A tryptophan near the end of a helix marks one side of the site examined here, on an HTH deoR-type domain-containing protein from Pseudomonadota. The binder is a 118-residue nanobody, numbered sequentially along its chain. All structures and outcomes are computer predictions of how the two proteins meet, and none has been measured.

Target sequence: MLWYLGALHRAVDSAQHTLDAVLIKTRFWQRWSGTPINERQIKLLNRLLDGFDGQLTSSKWAAIAKCSPDTALRDINALIALGALRKTADGGRSTAYEIVR

Starting nanobody: QVQLVESGGGLVQAGGSLRLSCAASGSTFSILSVGWYRQAPGKERELVAAINFESGRIYYADSVKGRFTISRDNAKNTVYLQMNSLKPEDTAVYYCAALDRIYYRQYWGQGTQVTVSS

The two are predicted to dock like this:
């Protein structure tokens, strides 16, 4: 009986977390739907919205988007200036970026 | 609740200059950022320049870097795009857009035509 209820509780929590993630992603794209955003930016923003492991740096951006470091910085800087992306509070030696939810 | 009106467009010869204005009215205290976009016939709308009011961060597209300057006048609730050394390739309708930081909504102006003759 008790392990039954424990398993059910874990299943409900997992479903709630998935729903929250979908709602965040939906609201993000509703906000930005009228803004021209290039294919690389869409790819990386979706990667962040889907739960990116670790810190997203400009070098990881370049590797994932298969573009030059300069192109990655231009993509990122455009999004920061627009307000879709921001630097993390704990920037350290390697600058990392996160979605503005 | 935010209304944007672009002005300053027109016809200019290559090498000339224009200054575009994006005047904001309504609930303007909540604006987080302003971007200038352009759309040439048969082309997609592209970001030309942007300014973030919170961070002060400015962005320029490579095609305009060094020729265009974005600036703001908080007293007049206006953002400017100073366009120097204009080229025929700069011919487009120019739009400004503002992001509201309270509701995180985008507001767009109706656009102003810039035509650069060769």
């Amino acid at each position: 009986m008790l392990w039954y209820l424990g398993a059910l509780h874990r299943a409900v929590d997992s479903a709630q977390h998935t729903l929250d993630a979908v709602l965040i992603k939906t609201r993000f794209w509703q906000r930005w739907s009228g803004t021209p955003i290039n294919e690389r930016q869409i790819k990386l923003l979706n990667r962040l919205l889907d739960g990116f492991d670790g810190q997203l740096t400009s070098s990881k951006w370049a590797a994932i988007a298969k573009c030059s470091p300069d192109t990655a910085l231009r993509d990122i800087n455009a999004l920061i200036a627009l307000g879709a992306l921001r630097k993390t509070a704990d920037g350290g030696r390697s600058t990392a970026y996160e979605i503005v939810r | 609740q935010v209304q944007l009106v672009e002005s300053g467009g027109g016809l200019v010869q290559a090498g000339g200059s224009l200054r575009l204005s994006c005047a904001a009215s309504g609930s303007t205290f909540s604006i987080l950022s302003v971007g200038w976009y352009r759309q040439a016939p048969g082309k997609e709308r592209e970001l030309v320049a942007a300014i973030n009011f919170e961070s002060g961060r400015i962005y320029y597209a490579d095609s305009v870097k060094g020729r265009f300057t974005i600036s703001r006048d908080n007293a007049k609730n206006t953002v400017y795009l100073q366009m120097n050394s204009l080229k025929p390739e700069d011919t487009a309708v120019y739009y400004c857009a503002a992001l509201d930081r309270i509701y995180y909504r985008q507001y767009w102006g109706q656009g102003t035509q810039v035509t650069v003759s060769s």

In the starting model, the nanobody's CDR3 lies against target R31 and W32, and its framework covers the loop at T35 and P36. CDR1 and CDR2 meet the helical stretch from target N77 to L82, while framework D62 forms a salt bridge with target R74.

## Design 1

With F29S, R57E and I102V, the modelled interaction gets stronger. Binder positions 29 (CDR1) and 102 (CDR3) make no lasting contact before or after. In CDR2, R57 rests on target I80 with its positive charge close to target K87, whereas E57 keeps the packing and forms a salt bridge with that lysine. Turning repulsion into attraction is the likeliest explanation, though it is not tested alone. This design becomes the current lead.

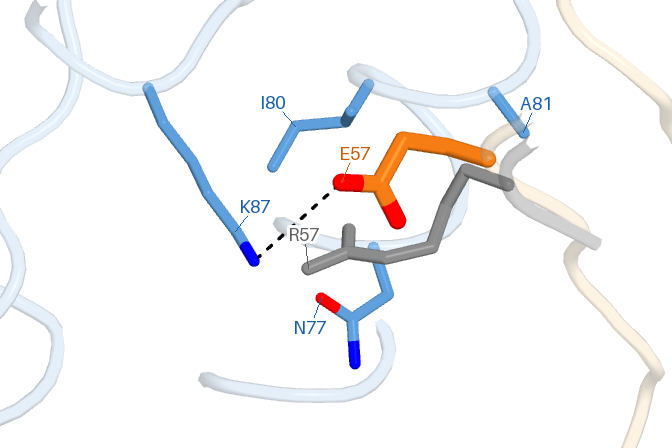
R57E beside target N77, I80, A81 and K87, with the old side chain gray, the new one orange and target residues blue. Throughout, dashed lines are the polar contacts of just the one model drawn; the text goes by what most predictions agree on, which may be fewer bonds.

## Design 2

S29F, E57S and Q106R weaken the modelled interaction. Binder position 29 still stays clear of the target. In CDR3, R106 keeps the glutamine's hydrogen bond to target T35 and also reaches W32. The short S57, however, loses the salt bridge and only grazes target I80 and A81, which plausibly accounts for the decline.

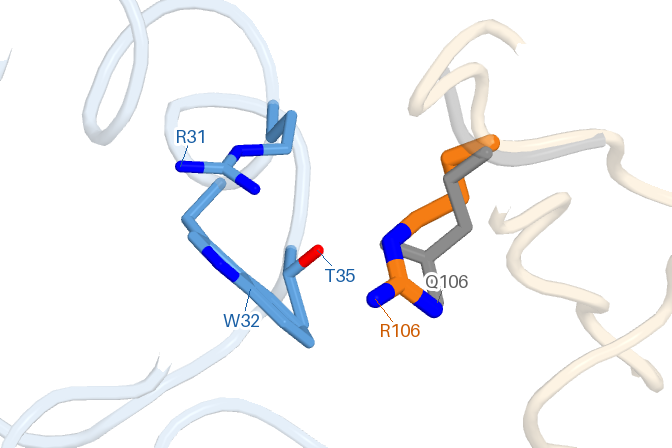
Q106R with target R31, W32 and T35.

## Design 3

Y59K and L99Y together give a far weaker modelled interaction, with no reliable placement of the nanobody. In the current lead, Y59 of CDR2 lies on target N77 and A78, and L99 of CDR3 on R31 and W32. Lysine lacks the flat ring that covers a helix surface, and tyrosine may crowd the leucine's space; either could be responsible.

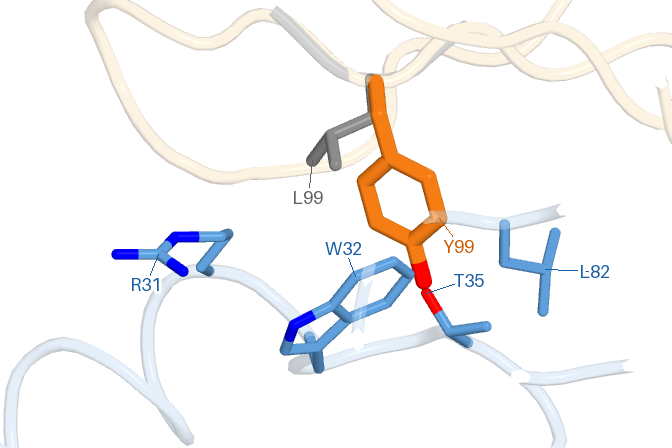
L99Y laid onto the earlier pose, near target R31, W32, T35 and L82.

## Design 4

After L32V, S33R and I58V, the modelled interaction is much weaker and the arrangement uncertain. Binder L32 (CDR1) and I58 (CDR2) only brush the target, but S33 (CDR1) sits against target L82 and hydrogen-bonds to its backbone. A long, charged arginine seems poorly suited to such a close contact.

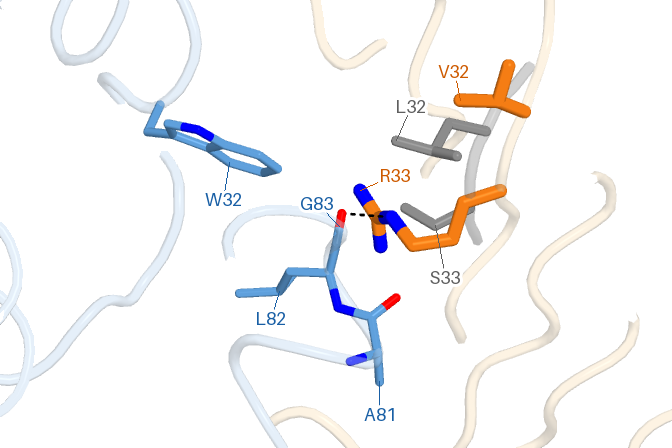
S33R and L32V near target W32, A81, L82 and G83.

## Design 5

The replacements I51A, Y59K and Y104R sharply weaken the modelled interaction. No dependable pose emerges. Binder I51 (CDR2) hardly meets the target, but the other two replacements remove rings that lie on target N77, A78 and R31. At CDR3 position 104, arginine would also bring a positive charge up to R31.

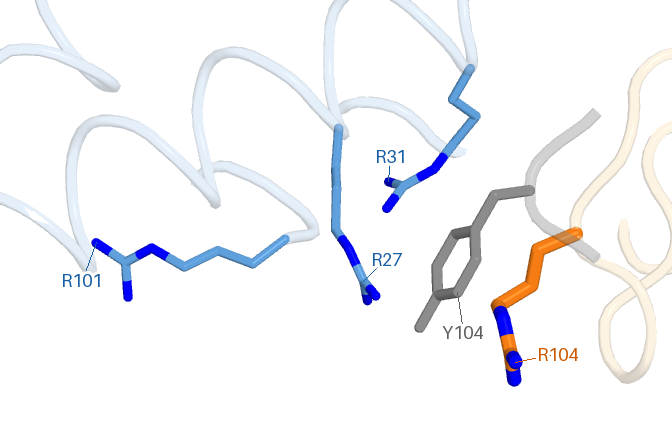
Y104R superimposed on the earlier pose, with target R27, R31 and R101.

## Design 6

S33V with Q106L leaves the modelled interaction far weaker, and the model cannot settle on a complex. Both new side chains are nonpolar, so neither can reproduce the original hydrogen bonds, from binder S33 to the target L82 backbone and from binder Q106 to target T35. Their separate costs are unknown.

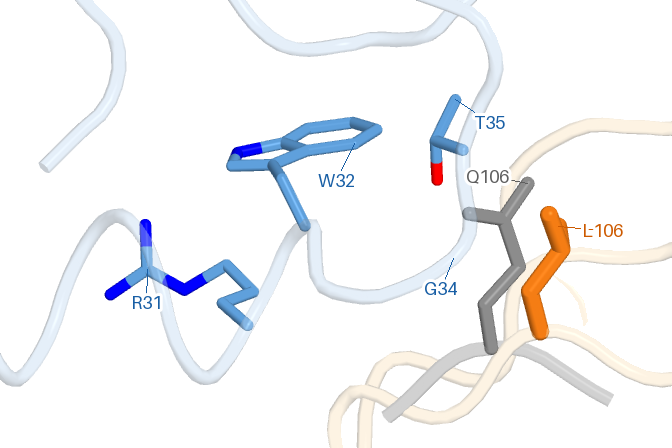
Q106L beside target R31, W32, G34 and T35.

## Design 7

When N52L and L99K are introduced, the modelled interaction weakens greatly. The nanobody's position becomes doubtful. In the current lead, N52 of CDR2 touches target A81 and hydrogen-bonds to the I80 backbone, a bond a leucine side chain cannot make. Lysine at binder position 99 would put a positive charge beside target R31.

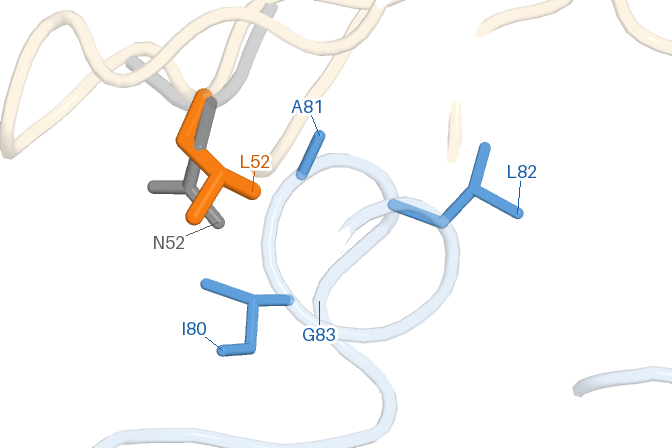
N52L placed on the earlier pose, with target I80, A81, L82 and G83.

## Design 8

A large drop in the modelled interaction follows S33F, I51V and E57T. The predicted pose is too uncertain to supply new contacts. Phenylalanine probably overfills the space binder S33 occupies against target L82, and threonine gives up the salt bridge to target K87. I51V trims a residue with only marginal contact.

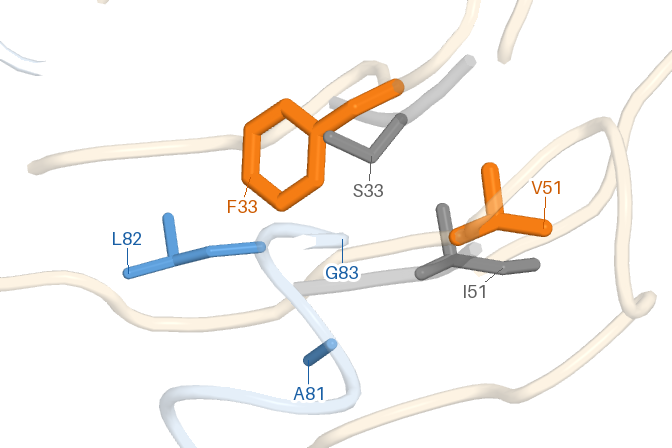
S33F and I51V near target A81, L82 and G83.

## Design 9

Combining S33L, Y59F and L99G makes the modelled interaction much weaker, without a trustworthy pose. Leucine removes the hydroxyl that bonds to target L82, and glycine removes the whole side chain lying on target R31 and W32. Y59F keeps its ring, but in this company its own effect cannot be read.

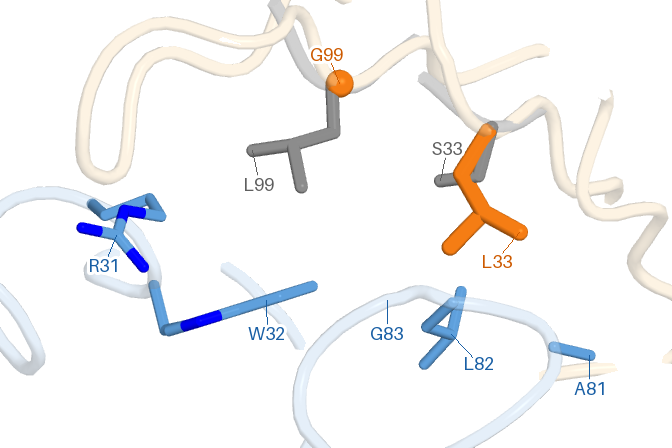
S33L and L99G overlaid on the earlier pose, with target R31, W32, A81, L82 and G83.

## Design 10

E57I and Y103L strengthen the modelled interaction. Binder I57 gives up the salt bridge but packs against both I80 and A81 of the target, suggesting that nonpolar coverage can serve at least as well as charge pairing here. Position 103 in CDR3 has no persistent contact with either side chain.

Other contacts shift too. Binder R45 gains a hydrogen bond to the target G34 backbone, the backbone of binder Y104 bonds to target R31, and binder Q106 reaches target W32, while binder W108 leaves target P36. The gain cannot be assigned to one replacement, and both are carried into the current lead.

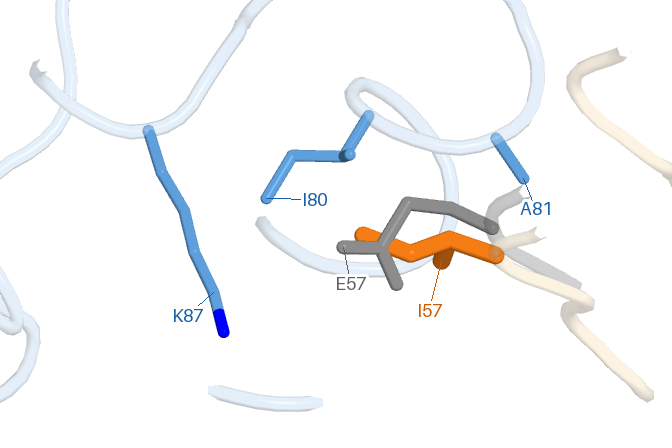
E57I with target I80, A81 and K87.

## Design 11

With S33K, Y59D and Y104Q, the modelled interaction falls off steeply. No convincing complex is predicted. The serine at target L82 becomes long and charged, and two binder rings disappear: Y59 from target N77 and A78, and Y104 from target R31 and V100. Any of these losses could matter.

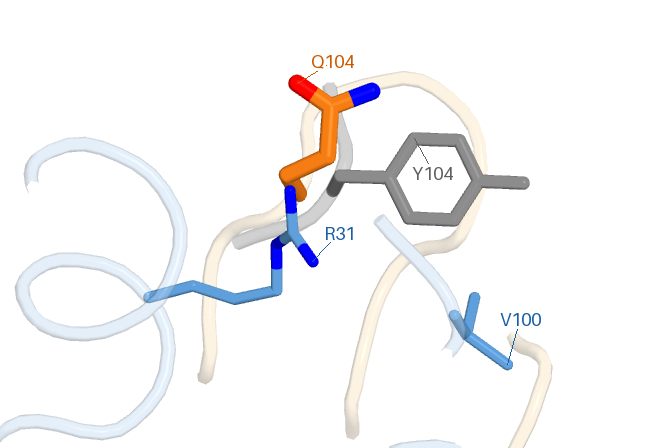
Y104Q set onto the earlier pose, beside target R31 and V100.

## Design 12

N52W and L99Y produce a far weaker modelled interaction and an unresolved pose. Both add aromatic bulk where compact binder residues already fit, N52 at target I80 and A81, and L99 among target R31, W32 and G83. Crowding is a reasonable inference, as is loss of the asparagine's hydrogen bond.

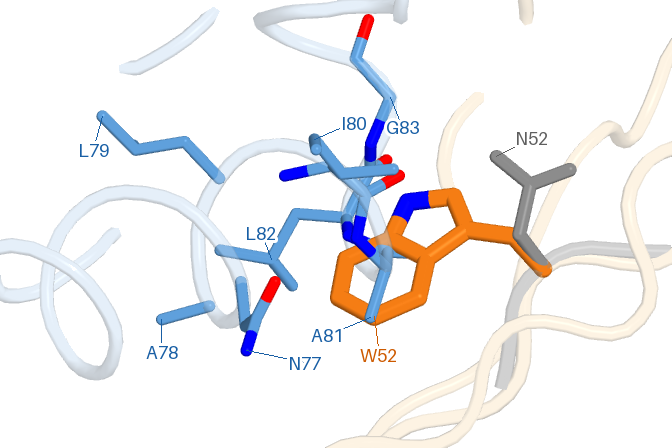
N52W laid onto the earlier pose, along target N77 to G83.

## Design 13

The pair S33W and A50M greatly weakens the modelled interaction, leaving the docking uncertain. Binder S33 and A50 (CDR2) both touch target L82, and A50 also touches A81. Their small size probably lets the target helix come close, which tryptophan and methionine would obstruct.

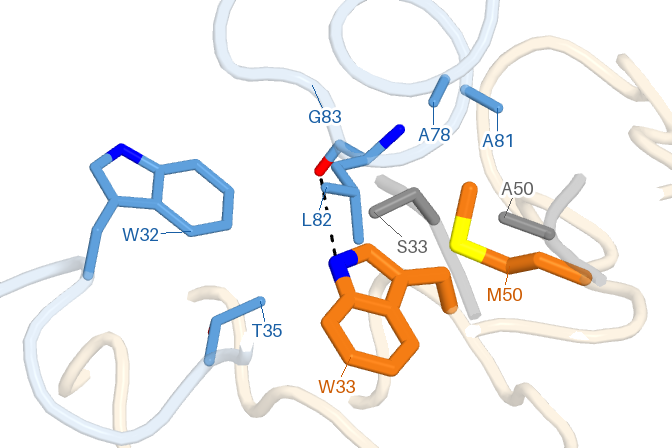
S33W and A50M with target W32, T35, A78, A81, L82 and G83.

## Design 14

Under Y59R and L99I, the modelled interaction is much weaker. The model offers no credible placement. Arginine replaces the ring on target N77 and A78 and could be repelled by nearby target R74. Isoleucine stays nonpolar but branches closer to the backbone than leucine, which might alter the fit against target W32.

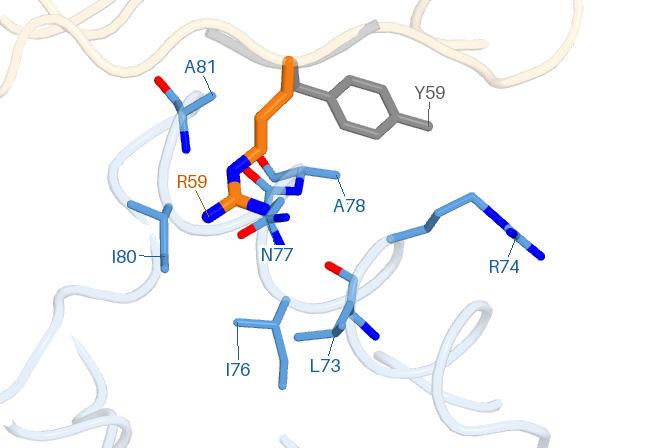
Y59R superimposed on the earlier pose, near target R74, N77, A78 and A81.

## Design 15

I57V and R105E yield a stronger modelled interaction. Binder V57 keeps the contacts with target I80 and A81. In CDR3, R105 only skims target R31, and E105 makes no sustained contact. Removing a positive charge near R31 may help, but the contacts do not clearly explain the gain. This design takes over as the current lead.

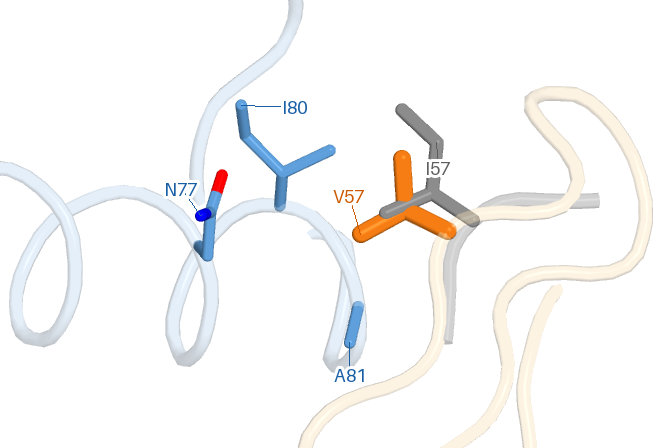
I57V beside target N77, I80 and A81.

## Design 16

The modelled interaction gets weaker with S55A, Y104L and Q106T. Binder position 55 (CDR2) loses a faint contact with target I80. L104 still touches target R31 but loses V100 and the backbone hydrogen bond. T106 bonds to the target R31 backbone instead of reaching W32 and T35, and binder A50 slips off target L82. This thinner contact probably explains the result, and the current lead stands.

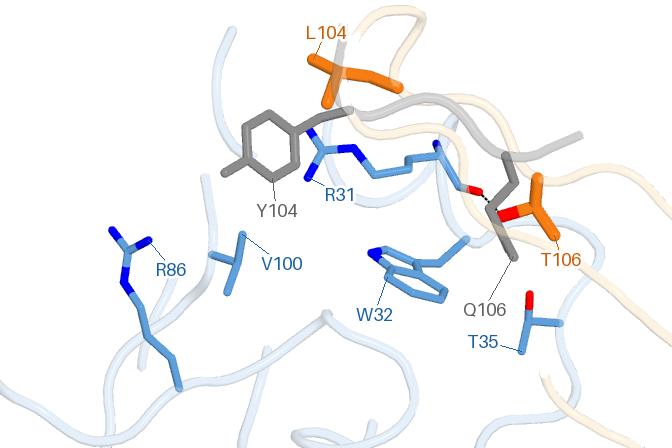
Y104L and Q106T with target R31, W32, T35, R86 and V100.

## The resulting design

Design 15 is the best overall, with a confidently predicted interface and a far stronger modelled interaction than the start. It carries F29S, R57V, I102V, Y103L and R105E.

Final nanobody: QVQLVESGGGLVQAGGSLRLSCAASGSTSSILSVGWYRQAPGKERELVAAINFESGVIYYADSVKGRFTISRDNAKNTVYLQMNSLKPEDTAVYYCAALDRVLYEQYWGQGTQVTVSS

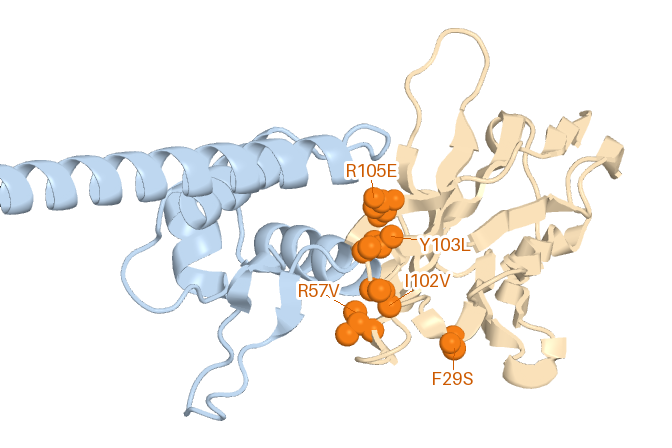
The final complex, with the target pale blue, the binder pale orange and side chains that differ from the start as orange spheres.

## What the target wants

Along the target helix, the predictions favor small residues at binder positions 33 and 50 against L82, with S33 and N52 hydrogen-bonding to the target backbone. They favor a tyrosine at 59 over target N77 and A78, and a branched nonpolar residue at 57 on target I80 and A81. Glutamate at 57, paired with target K87, is also workable.

Around target R31 and W32, they favor binder L99, the ring of Y104, and Q106 reaching to target T35. Framework Y37, R45, L47, D62 and W108 complete the interface, although none is varied.

The models argue against bulk at binder positions 33, 50 and 52, against losing the contacts of 59, 99 and 104, and against positive charge near target R31, R74 or K87. Because every design changes several residues at once, these preferences are inferred from combinations.